Antibody mutations against an HMA domain-containing protein

The target is an HMA domain-containing protein from Pseudomonadota: MTTLTIPDMHCGKCRASVEAALRGLEQVRDVCFDAEARLAHVIGDASDPTLIAVLNDIGFDAQIQP

The starting antibody Fv, numbered sequentially along each chain, is: VH: EVKLVESGGGLVKPGGSLKLSCAASGFTLDLGYMSWIRQTPEKRLEWVATIRLFFDTTYYPDSVKGRFTISKDNARNTLYLQMSSLRSGDTALYYCTRNIYTEGSEHVWGQGTTVTVSS VL: DVLMTQTPLSLPVSLGDQASISCRSSQSLLASNGLTNLEWYLQKPGQSPKLLIYKVSNRASGVPDRFSGSGSGTDFTLKISRVEAEDLGVYYCFQRLENRGTFGSGTKLEIK

The two are predicted to dock like this:
Amino acid sequence: MTTLTIPDMHCGKCRASVEAALRGLEQVRDVCFDAEARLAHVIGDASDPTLIAVLNDIGFDAQIQP
Amino acid sequence: EVKLVESGGGLVKPGGSLKLSCAASGFTLDLGYMSWIRQTPEKRLEWVATIRLFFDTTYYPDSVKGRFTISKDNARNTLYLQMSSLRSGDTALYYCTRNIYTEGSEHVWGQGTTVTVSS
Amino acid sequence: DVLMTQTPLSLPVSLGDQASISCRSSQSLLASNGLTNLEWYLQKPGQSPKLLIYKVSNRASGVPDRFSGSGSGTDFTLKISRVEAEDLGVYYCFQRLENRGTFGSGTKLEIK
Repeated sequence: MTTLTIPDMHCGKCRASVEAALRGLEQVRDVCFDAEARLAHVIGDASDPTLIAVLNDIGFDAQIQP
Repeated sequence: EVKLVESGGGLVKPGGSLKLSCAASGFTLDLGYMSWIRQTPEKRLEWVATIRLFFDTTYYPDSVKGRFTISKDNARNTLYLQMSSLRSGDTALYYCTRNIYTEGSEHVWGQGTTVTVSS
Repeated sequence: DVLMTQTPLSLPVSLGDQASISCRSSQSLLASNGLTNLEWYLQKPGQSPKLLIYKVSNRASGVPDRFSGSGSGTDFTLKISRVEAEDLGVYYCFQRLENRGTFGSGTKLEIK
């Protein structure tokens, strides 16, 4: 499980866009969110750079939370 | 097919204004980034403006800040560059670009539209 | 603003040669998210620029593996292992630190 911090995920539309981008990856099996903390928990085999890059392409910055 | 077509270039006097259009097809203007980039007669490339589509956040270099405005119209699927207080240094071929890079995506430039600022 | 110094300005080659183009930035291009948005473009005569490399070393779709990018911090290199006629034109590096972009001045790759 990879946890991403997504500072610009302020709203339901933001979360929906992020969710659609992450679930569009074949290697992602599931995603769940902590909206207050601006976190996404990604379950699957996608690499950390791949997760960051796909979100960057839709205009959202992300960082891996250790 | 993802495609970008610029229009609206022409001859304008210093101090004048011009609005460029970039018609997009094959994608919607809702996510990601788009930019205007210009090429001077000396063949230098210069970044001019970027819009972060979801938030409508805009970015400009100091050379055009306050004179140029990037915007979009989702209903027309079109990106714009409003230029004002034009100078001879703004003479260039203006390209519209889609800034997308991940595997399976198309990074696209249009063919450009020419702006000439001359007395 | 970040200055991009590109060398050489002109690079005459014979077909089949290796070519190397350098870009240096006035400050580190490493962003806070661990990414470096450094790109390479080729512009052939009469055409729009075409993306070759993004994020330092990733080849864009359809770009042959004879193109490779490398570097970190302030120093970046584009290499062409075996120059072909279709590779001739002007190469530009481009950085996008904090959504503020700067191009290098270009390197003209031409036949000796």

Every structure and binding effect described here is inferred by computation, not observed in an experiment.

Q: What does heavy E106Q, in CDR-H3, do to the starting design?

A: Predicted binding is about the same. Neither glutamate nor glutamine keeps a steady contact with the target here, so the charge seems to matter little. Heavy Thr102 picks up packing against target Val54, to no evident benefit. The starting design remains the baseline.

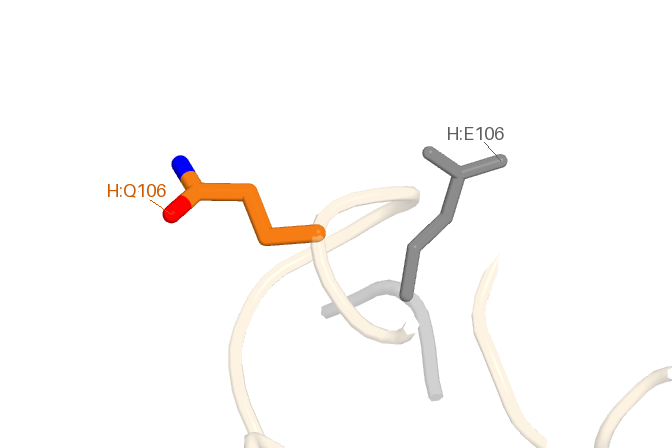
Heavy E106Q, with no target residue near enough to draw; close-ups show the old side chain in gray, the new one in orange and target residues in blue. Dashes in these pictures mark polar contacts in a single prediction; the discussion ignores those that don't recur across predictions.

Q: How does a mutant combining heavy L29T, Y33R and I100V with light G101S fare?

A: Predicted binding is much weaker, and the complex cannot be modelled reliably. In the baseline, heavy Tyr33 rests against target Gly59 and heavy Ile100 against target Asp57, while the other two positions make no lasting contact. Replacing the ring or shortening the isoleucine could spoil that fit, but no single mutation can be blamed. None is kept.

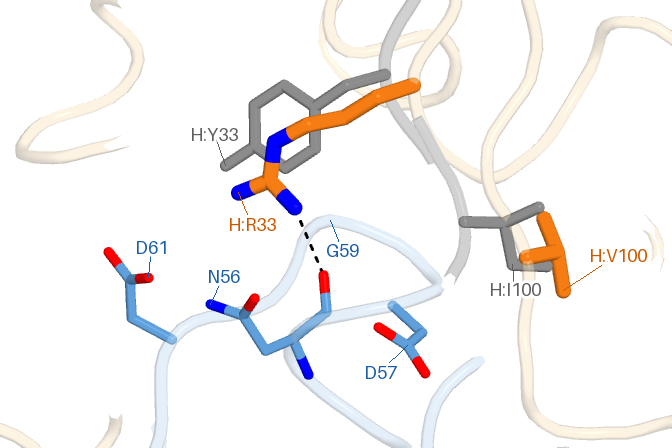
Heavy Y33R and I100V, with target Asn56, Asp57, Gly59 and Asp61.

Q: What happens with light L35F, in CDR-L1?

A: Predicted binding is essentially unchanged. The leucine lies against Ile52 on a target helix, whereas the larger phenylalanine lies along target loop residues Asp61, Ala62 and Gln63. Heavy Tyr101 gains packing on target Asp57 as heavy Ile100 loses it, and heavy Thr102 meets target Val54. The mutant appears to trade one set of contacts for a comparable one, and leucine stays.

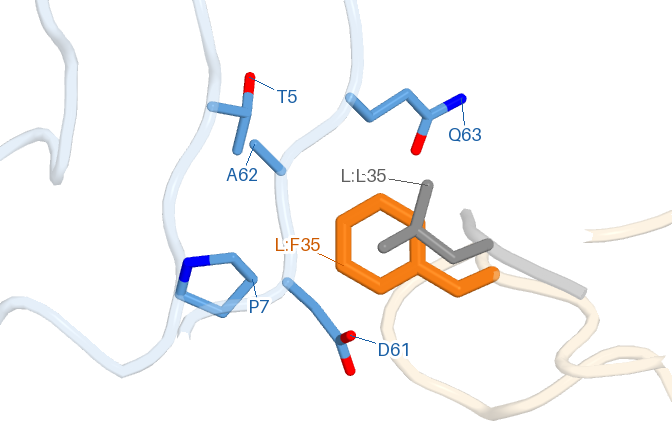
Light L35F, with the old binder laid onto the new pose, beside target Thr5, Pro7, Asp61, Ala62 and Gln63.

Q: And heavy R52Q, in CDR-H2?

A: The mutant has weaker predicted binding and no dependable pose. Heavy Arg52 forms a salt bridge with target Asp8 and a hydrogen bond to the backbone of target Gly59. Glutamine can donate hydrogen bonds, but it is shorter and neutral, so it probably cannot serve both partners. The baseline keeps arginine.

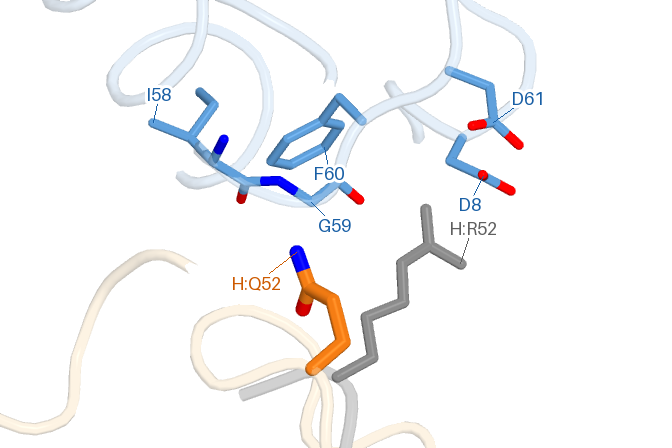
Heavy R52Q laid onto the earlier design's pose, with target Asp8, Ile58, Gly59, Phe60 and Asp61.

Q: What comes of heavy F55K, in the same loop?

A: Predicted binding is stronger. The phenylalanine packs against target Asp8, Cys14 and Phe60. Lysine gives up the cysteine and the ring but stays against Asp8 and forms a salt bridge with it, plausibly a better match for an exposed carboxylate.

The surroundings adjust too. Heavy Arg52 adds a salt bridge to target Asp61 and packing on Gly59, and heavy Leu31 reaches target Ser17. Heavy Phe54 leaves target Lys13, heavy Thr102 leaves target Ala53, and light Ser32 loses its backbone hydrogen bond to target Gln63. This mutant becomes the baseline.

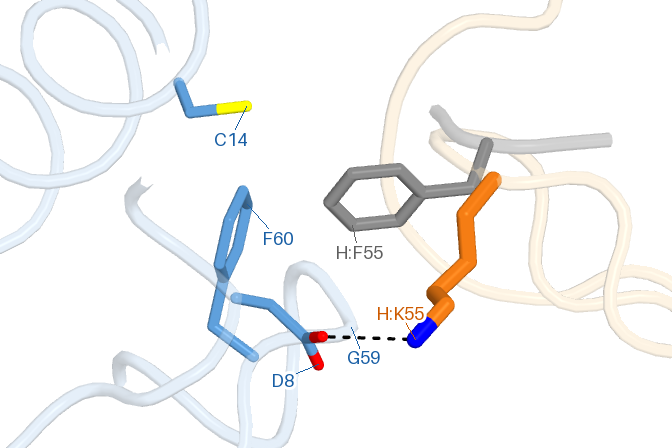
Heavy F55K, with target Asp8, Cys14, Gly59 and Phe60.

Q: What is the effect of heavy I100R, in CDR-H3?

A: It gives stronger predicted binding. In the baseline, the isoleucine only grazes Asp57 on the target helix. Arginine packs against that aspartate and forms a salt bridge with it, so length and positive charge likely both help. Although heavy Leu31 loses its packing on target Ile58, the mutation is carried forward.

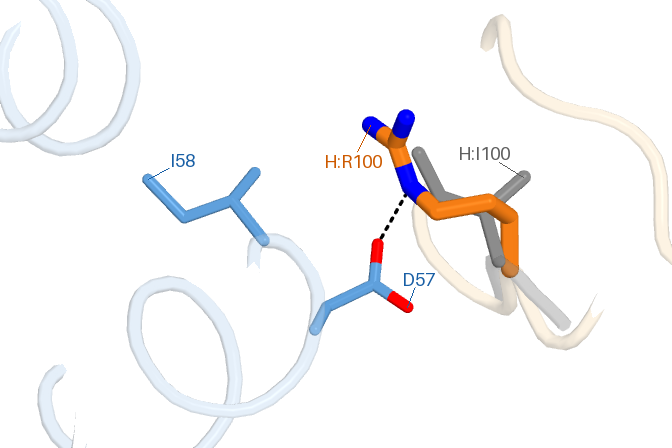
Heavy I100R, with target Asp57 and Ile58.

Q: What if heavy G32H, Y33L, N99Y and R100N are made together?

A: Predicted binding becomes much weaker, with no trustworthy model of the complex. In the baseline, heavy Gly32 hydrogen-bonds backbone to backbone with target Ile58, heavy Tyr33 covers target Gly59, heavy Asn99 brushes target Asp57, and heavy Arg100 pairs with that aspartate. Added bulk and lost charge are both plausible causes, and this mutant cannot separate them. The baseline stands.

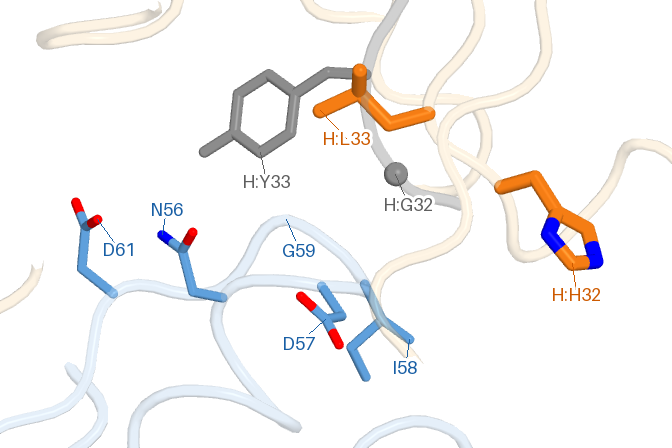
Heavy Y33L and G32H, with target Asn56, Asp57, Ile58, Gly59 and Asp61.

Q: How does light S32N, in CDR-L1, compare with the baseline?

A: There is no real change in predicted binding. The serine no longer has a steady target contact, and asparagine makes none either. Exchanging small polar side chains at the rim seems to matter little, and the mutation is not adopted.

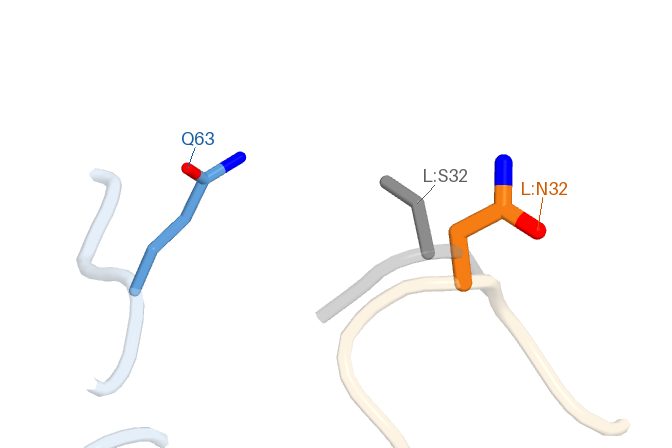
Light S32N, with target Gln63.

Q: What about light S32N together with light N37L, K55S and L97H?

A: Predicted binding comes out stronger. Light Asn32 now just reaches target Gln63, and light Leu37 skims target Asn56, as the asparagine before it does. Light Ser55 gives up the lysine's packing on target Ala53, while light position 97 has no steady contact before or after.

The new hydrogen bonds come from unchanged neighbours: light Asn33 to the backbone of target Ala62, and light Arg96 to target Asn56. The mutations may help these loops settle against the target. S32N alone is neutral, but the credit cannot be divided further. All four enter the baseline.

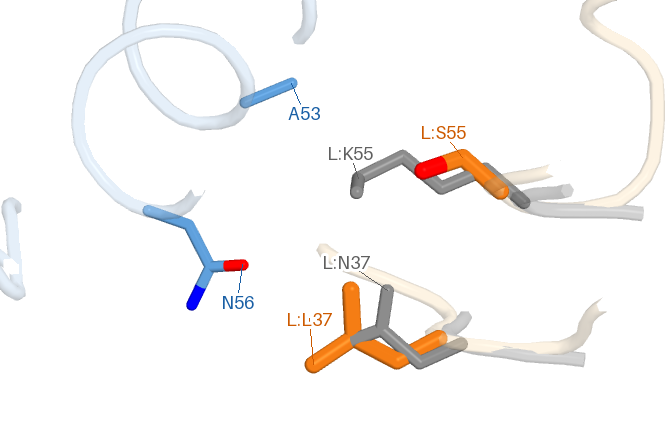
Light K55S and N37L, with target Ala53 and Asn56.

Q: What does heavy G32M, in CDR-H1, do on its own?

A: Predicted binding is much weaker, and no reliable pose emerges. The glycine's backbone hydrogen bond with target Ile58 requires the two main chains to come close. A large side chain probably obstructs that approach or disfavors a loop shape that glycine allows, which would also fit the earlier mutant containing G32H. Glycine is retained.

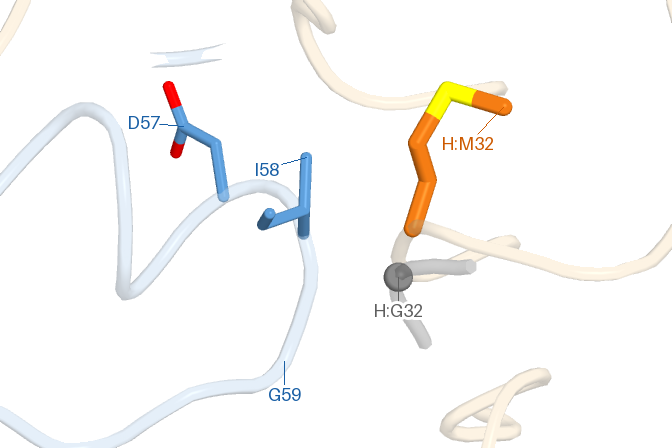
Heavy G32M, with target Asp57, Ile58 and Gly59.

Q: And heavy R100N on its own?

A: This mutant shows much weaker predicted binding. Arginine's packing and salt bridge with target Asp57 give way to a backbone hydrogen bond. Heavy Thr102 also loses its packing and hydrogen bond with Asp57, and heavy Phe54 comes off target Gly59. A short, neutral side chain seems to loosen the wider grip on this helix, so arginine stays.

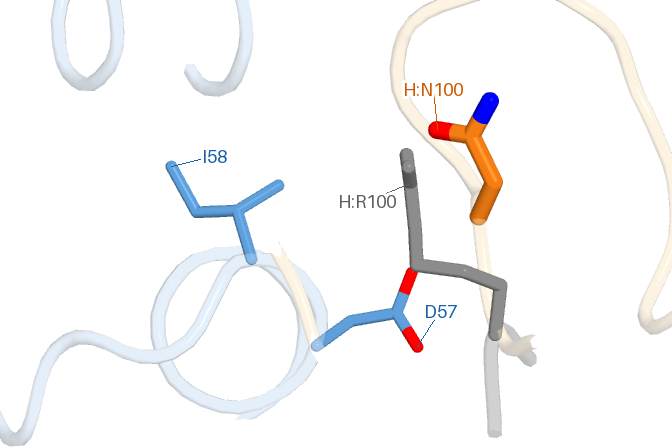
Heavy R100N, with target Asp57 and Ile58.

Q: What follows from heavy F54L, in CDR-H2?

A: Predicted binding turns much weaker. The baseline's phenylalanine spreads across target Asp8, Cys14, Gly59 and Phe60, whereas leucine retains only Phe60. Both are hydrophobic, so the likely difference is the ring's broad, flat face, which can span this patch. The baseline is unchanged.

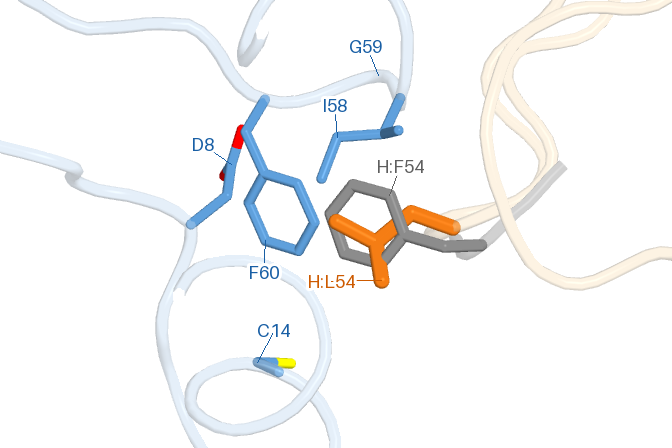
Heavy F54L, with target Asp8, Cys14, Ile58, Gly59 and Phe60.

Q: How does heavy R52K fare?

A: Predicted binding is weaker. Arginine here bridges target Asp8 and Asp61, packs on Gly59 and hydrogen-bonds to its backbone. Lysine keeps only the Asp61 salt bridge, and heavy Arg100 loses its packing on target Asp57. Taken with R52Q, this suggests that the site needs both the charge and the branched guanidinium group, which can engage several partners at once. Arginine remains.

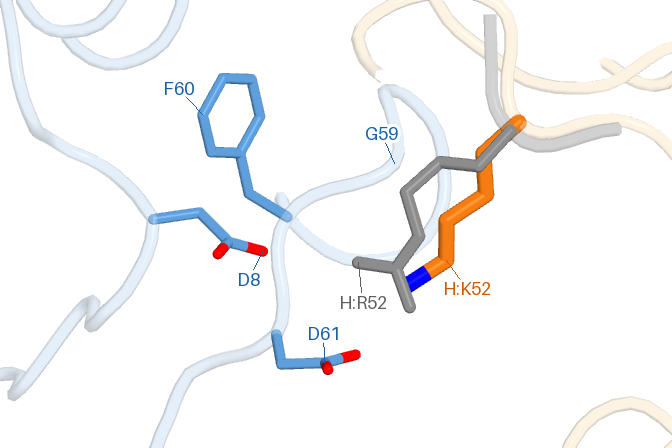
Heavy R52K, with target Asp8, Gly59, Phe60 and Asp61.

Q: What happens when heavy G32R, K55L and R100K are combined with light L35V?

A: The result is much weaker predicted binding, without a credible pose. The mutant puts bulk where heavy Gly32 meets target Ile58, removes the charge that heavy Lys55 offers target Asp8, and changes the salt-bridge partner of target Asp57. It also shortens light Leu35, which in the baseline lies on target Ile52, Ala53 and Asn56. Given G32M, losing the glycine might be enough, so the other mutations cannot be judged individually. All are discarded.

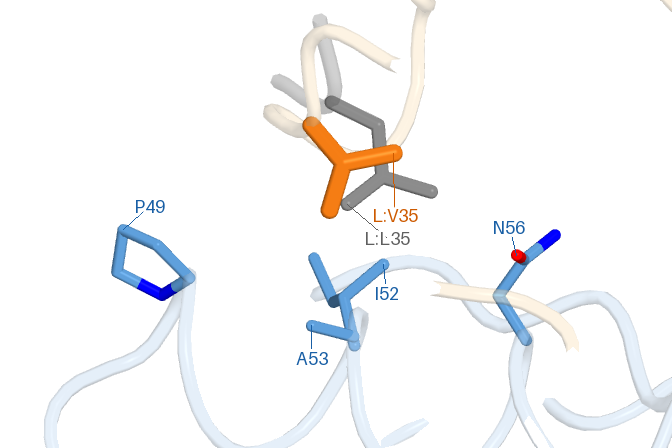
Light L35V laid onto the earlier design's pose, with target Pro49, Ile52, Ala53 and Asn56.

Q: What does heavy T57D, in CDR-H2, do?

A: Predicted binding is stronger. Neither threonine nor aspartate holds a steady target contact, so the contacts do not explain the gain. An indirect effect on the loop carrying heavy Arg52, Phe54 and Lys55 is possible but conjectural. The mutation joins the baseline.

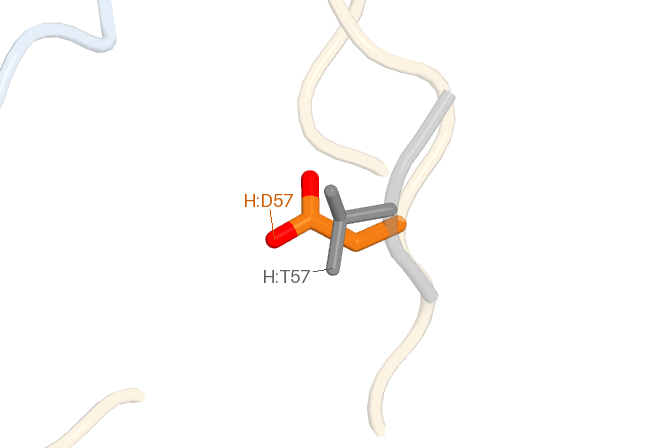
Heavy T57D, with no target residue close enough to be drawn.

Q: How do heavy G32H, F54D and T102Y fare together with light L35I?

A: Predicted binding is much weaker, and the pose is too uncertain to interpret. In the baseline, heavy Gly32 bonds to target Ile58, and heavy Phe54 covers target Asp8, Gly59 and Phe60. Heavy Thr102 packs on target Val54 and Asp57 and hydrogen-bonds to the latter, while light Leu35 rests on the same helix. An aspartate beside target Asp8 could be repelled, and histidine or tyrosine could crowd the interface, but their shares are unknown. None is carried forward.

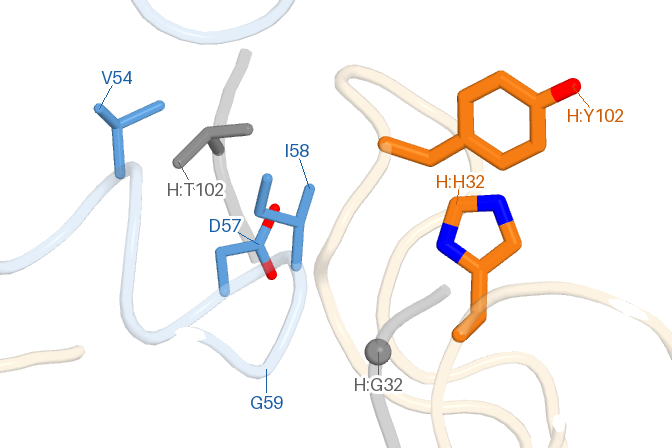
Heavy T102Y and G32H laid onto the earlier design's pose, with target Val54, Asp57, Ile58 and Gly59.

The best design overall carries heavy F55K, T57D and I100R with light S32N, N37L, K55S and L97H. Its interface is modelled with confidence, and its predicted binding is much stronger than that of the start.

Its sequence is: VH: EVKLVESGGGLVKPGGSLKLSCAASGFTLDLGYMSWIRQTPEKRLEWVATIRLFKDDTYYPDSVKGRFTISKDNARNTLYLQMSSLRSGDTALYYCTRNRYTEGSEHVWGQGTTVTVSS VL: DVLMTQTPLSLPVSLGDQASISCRSSQSLLANNGLTLLEWYLQKPGQSPKLLIYSVSNRASGVPDRFSGSGSGTDFTLKISRVEAEDLGVYYCFQRHENRGTFGSGTKLEIK

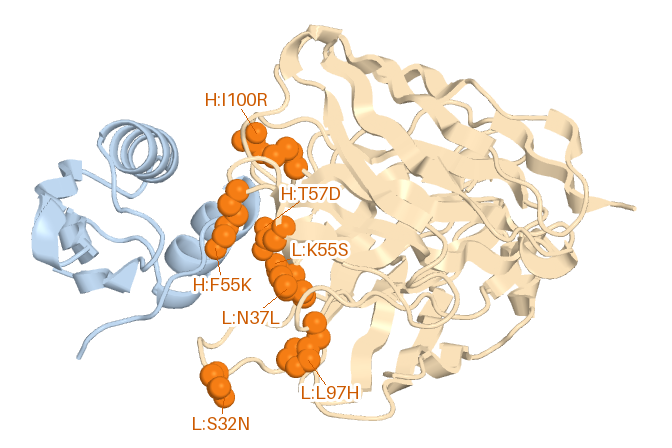
The final complex, with the target in pale blue, the binder in pale orange and side chains that differ from the start as orange spheres.

What, then, does this target want? The predictions favor long, positive side chains facing its aspartates: heavy Lys55 at Asp8, heavy Arg100 at Asp57, and heavy Arg52 at Asp61 and the Gly59 backbone. They also favor glycine at heavy 32, close against target Ile58, and a broad aromatic ring at heavy 54, over target Asp8, Gly59 and Phe60.

Around that core, heavy Leu31 packs on target Ser17 and Ile58, heavy Tyr33 covers Gly59, and heavy Tyr101 and Thr102 hydrogen-bond to Asp57, though none is tested alone. On the light chain, position 35 accepts leucine or phenylalanine, while Asn33 and Arg96 supply hydrogen bonds to target Ala62 and Asn56. The light mutations are favored as a set, and heavy Asp57 for reasons that remain unclear.

The predictions argue against a bulky residue at heavy 32, trading the ring at heavy 54 for leucine, replacing heavy Arg52 even with lysine, and putting a short, neutral side chain such as asparagine at heavy 100.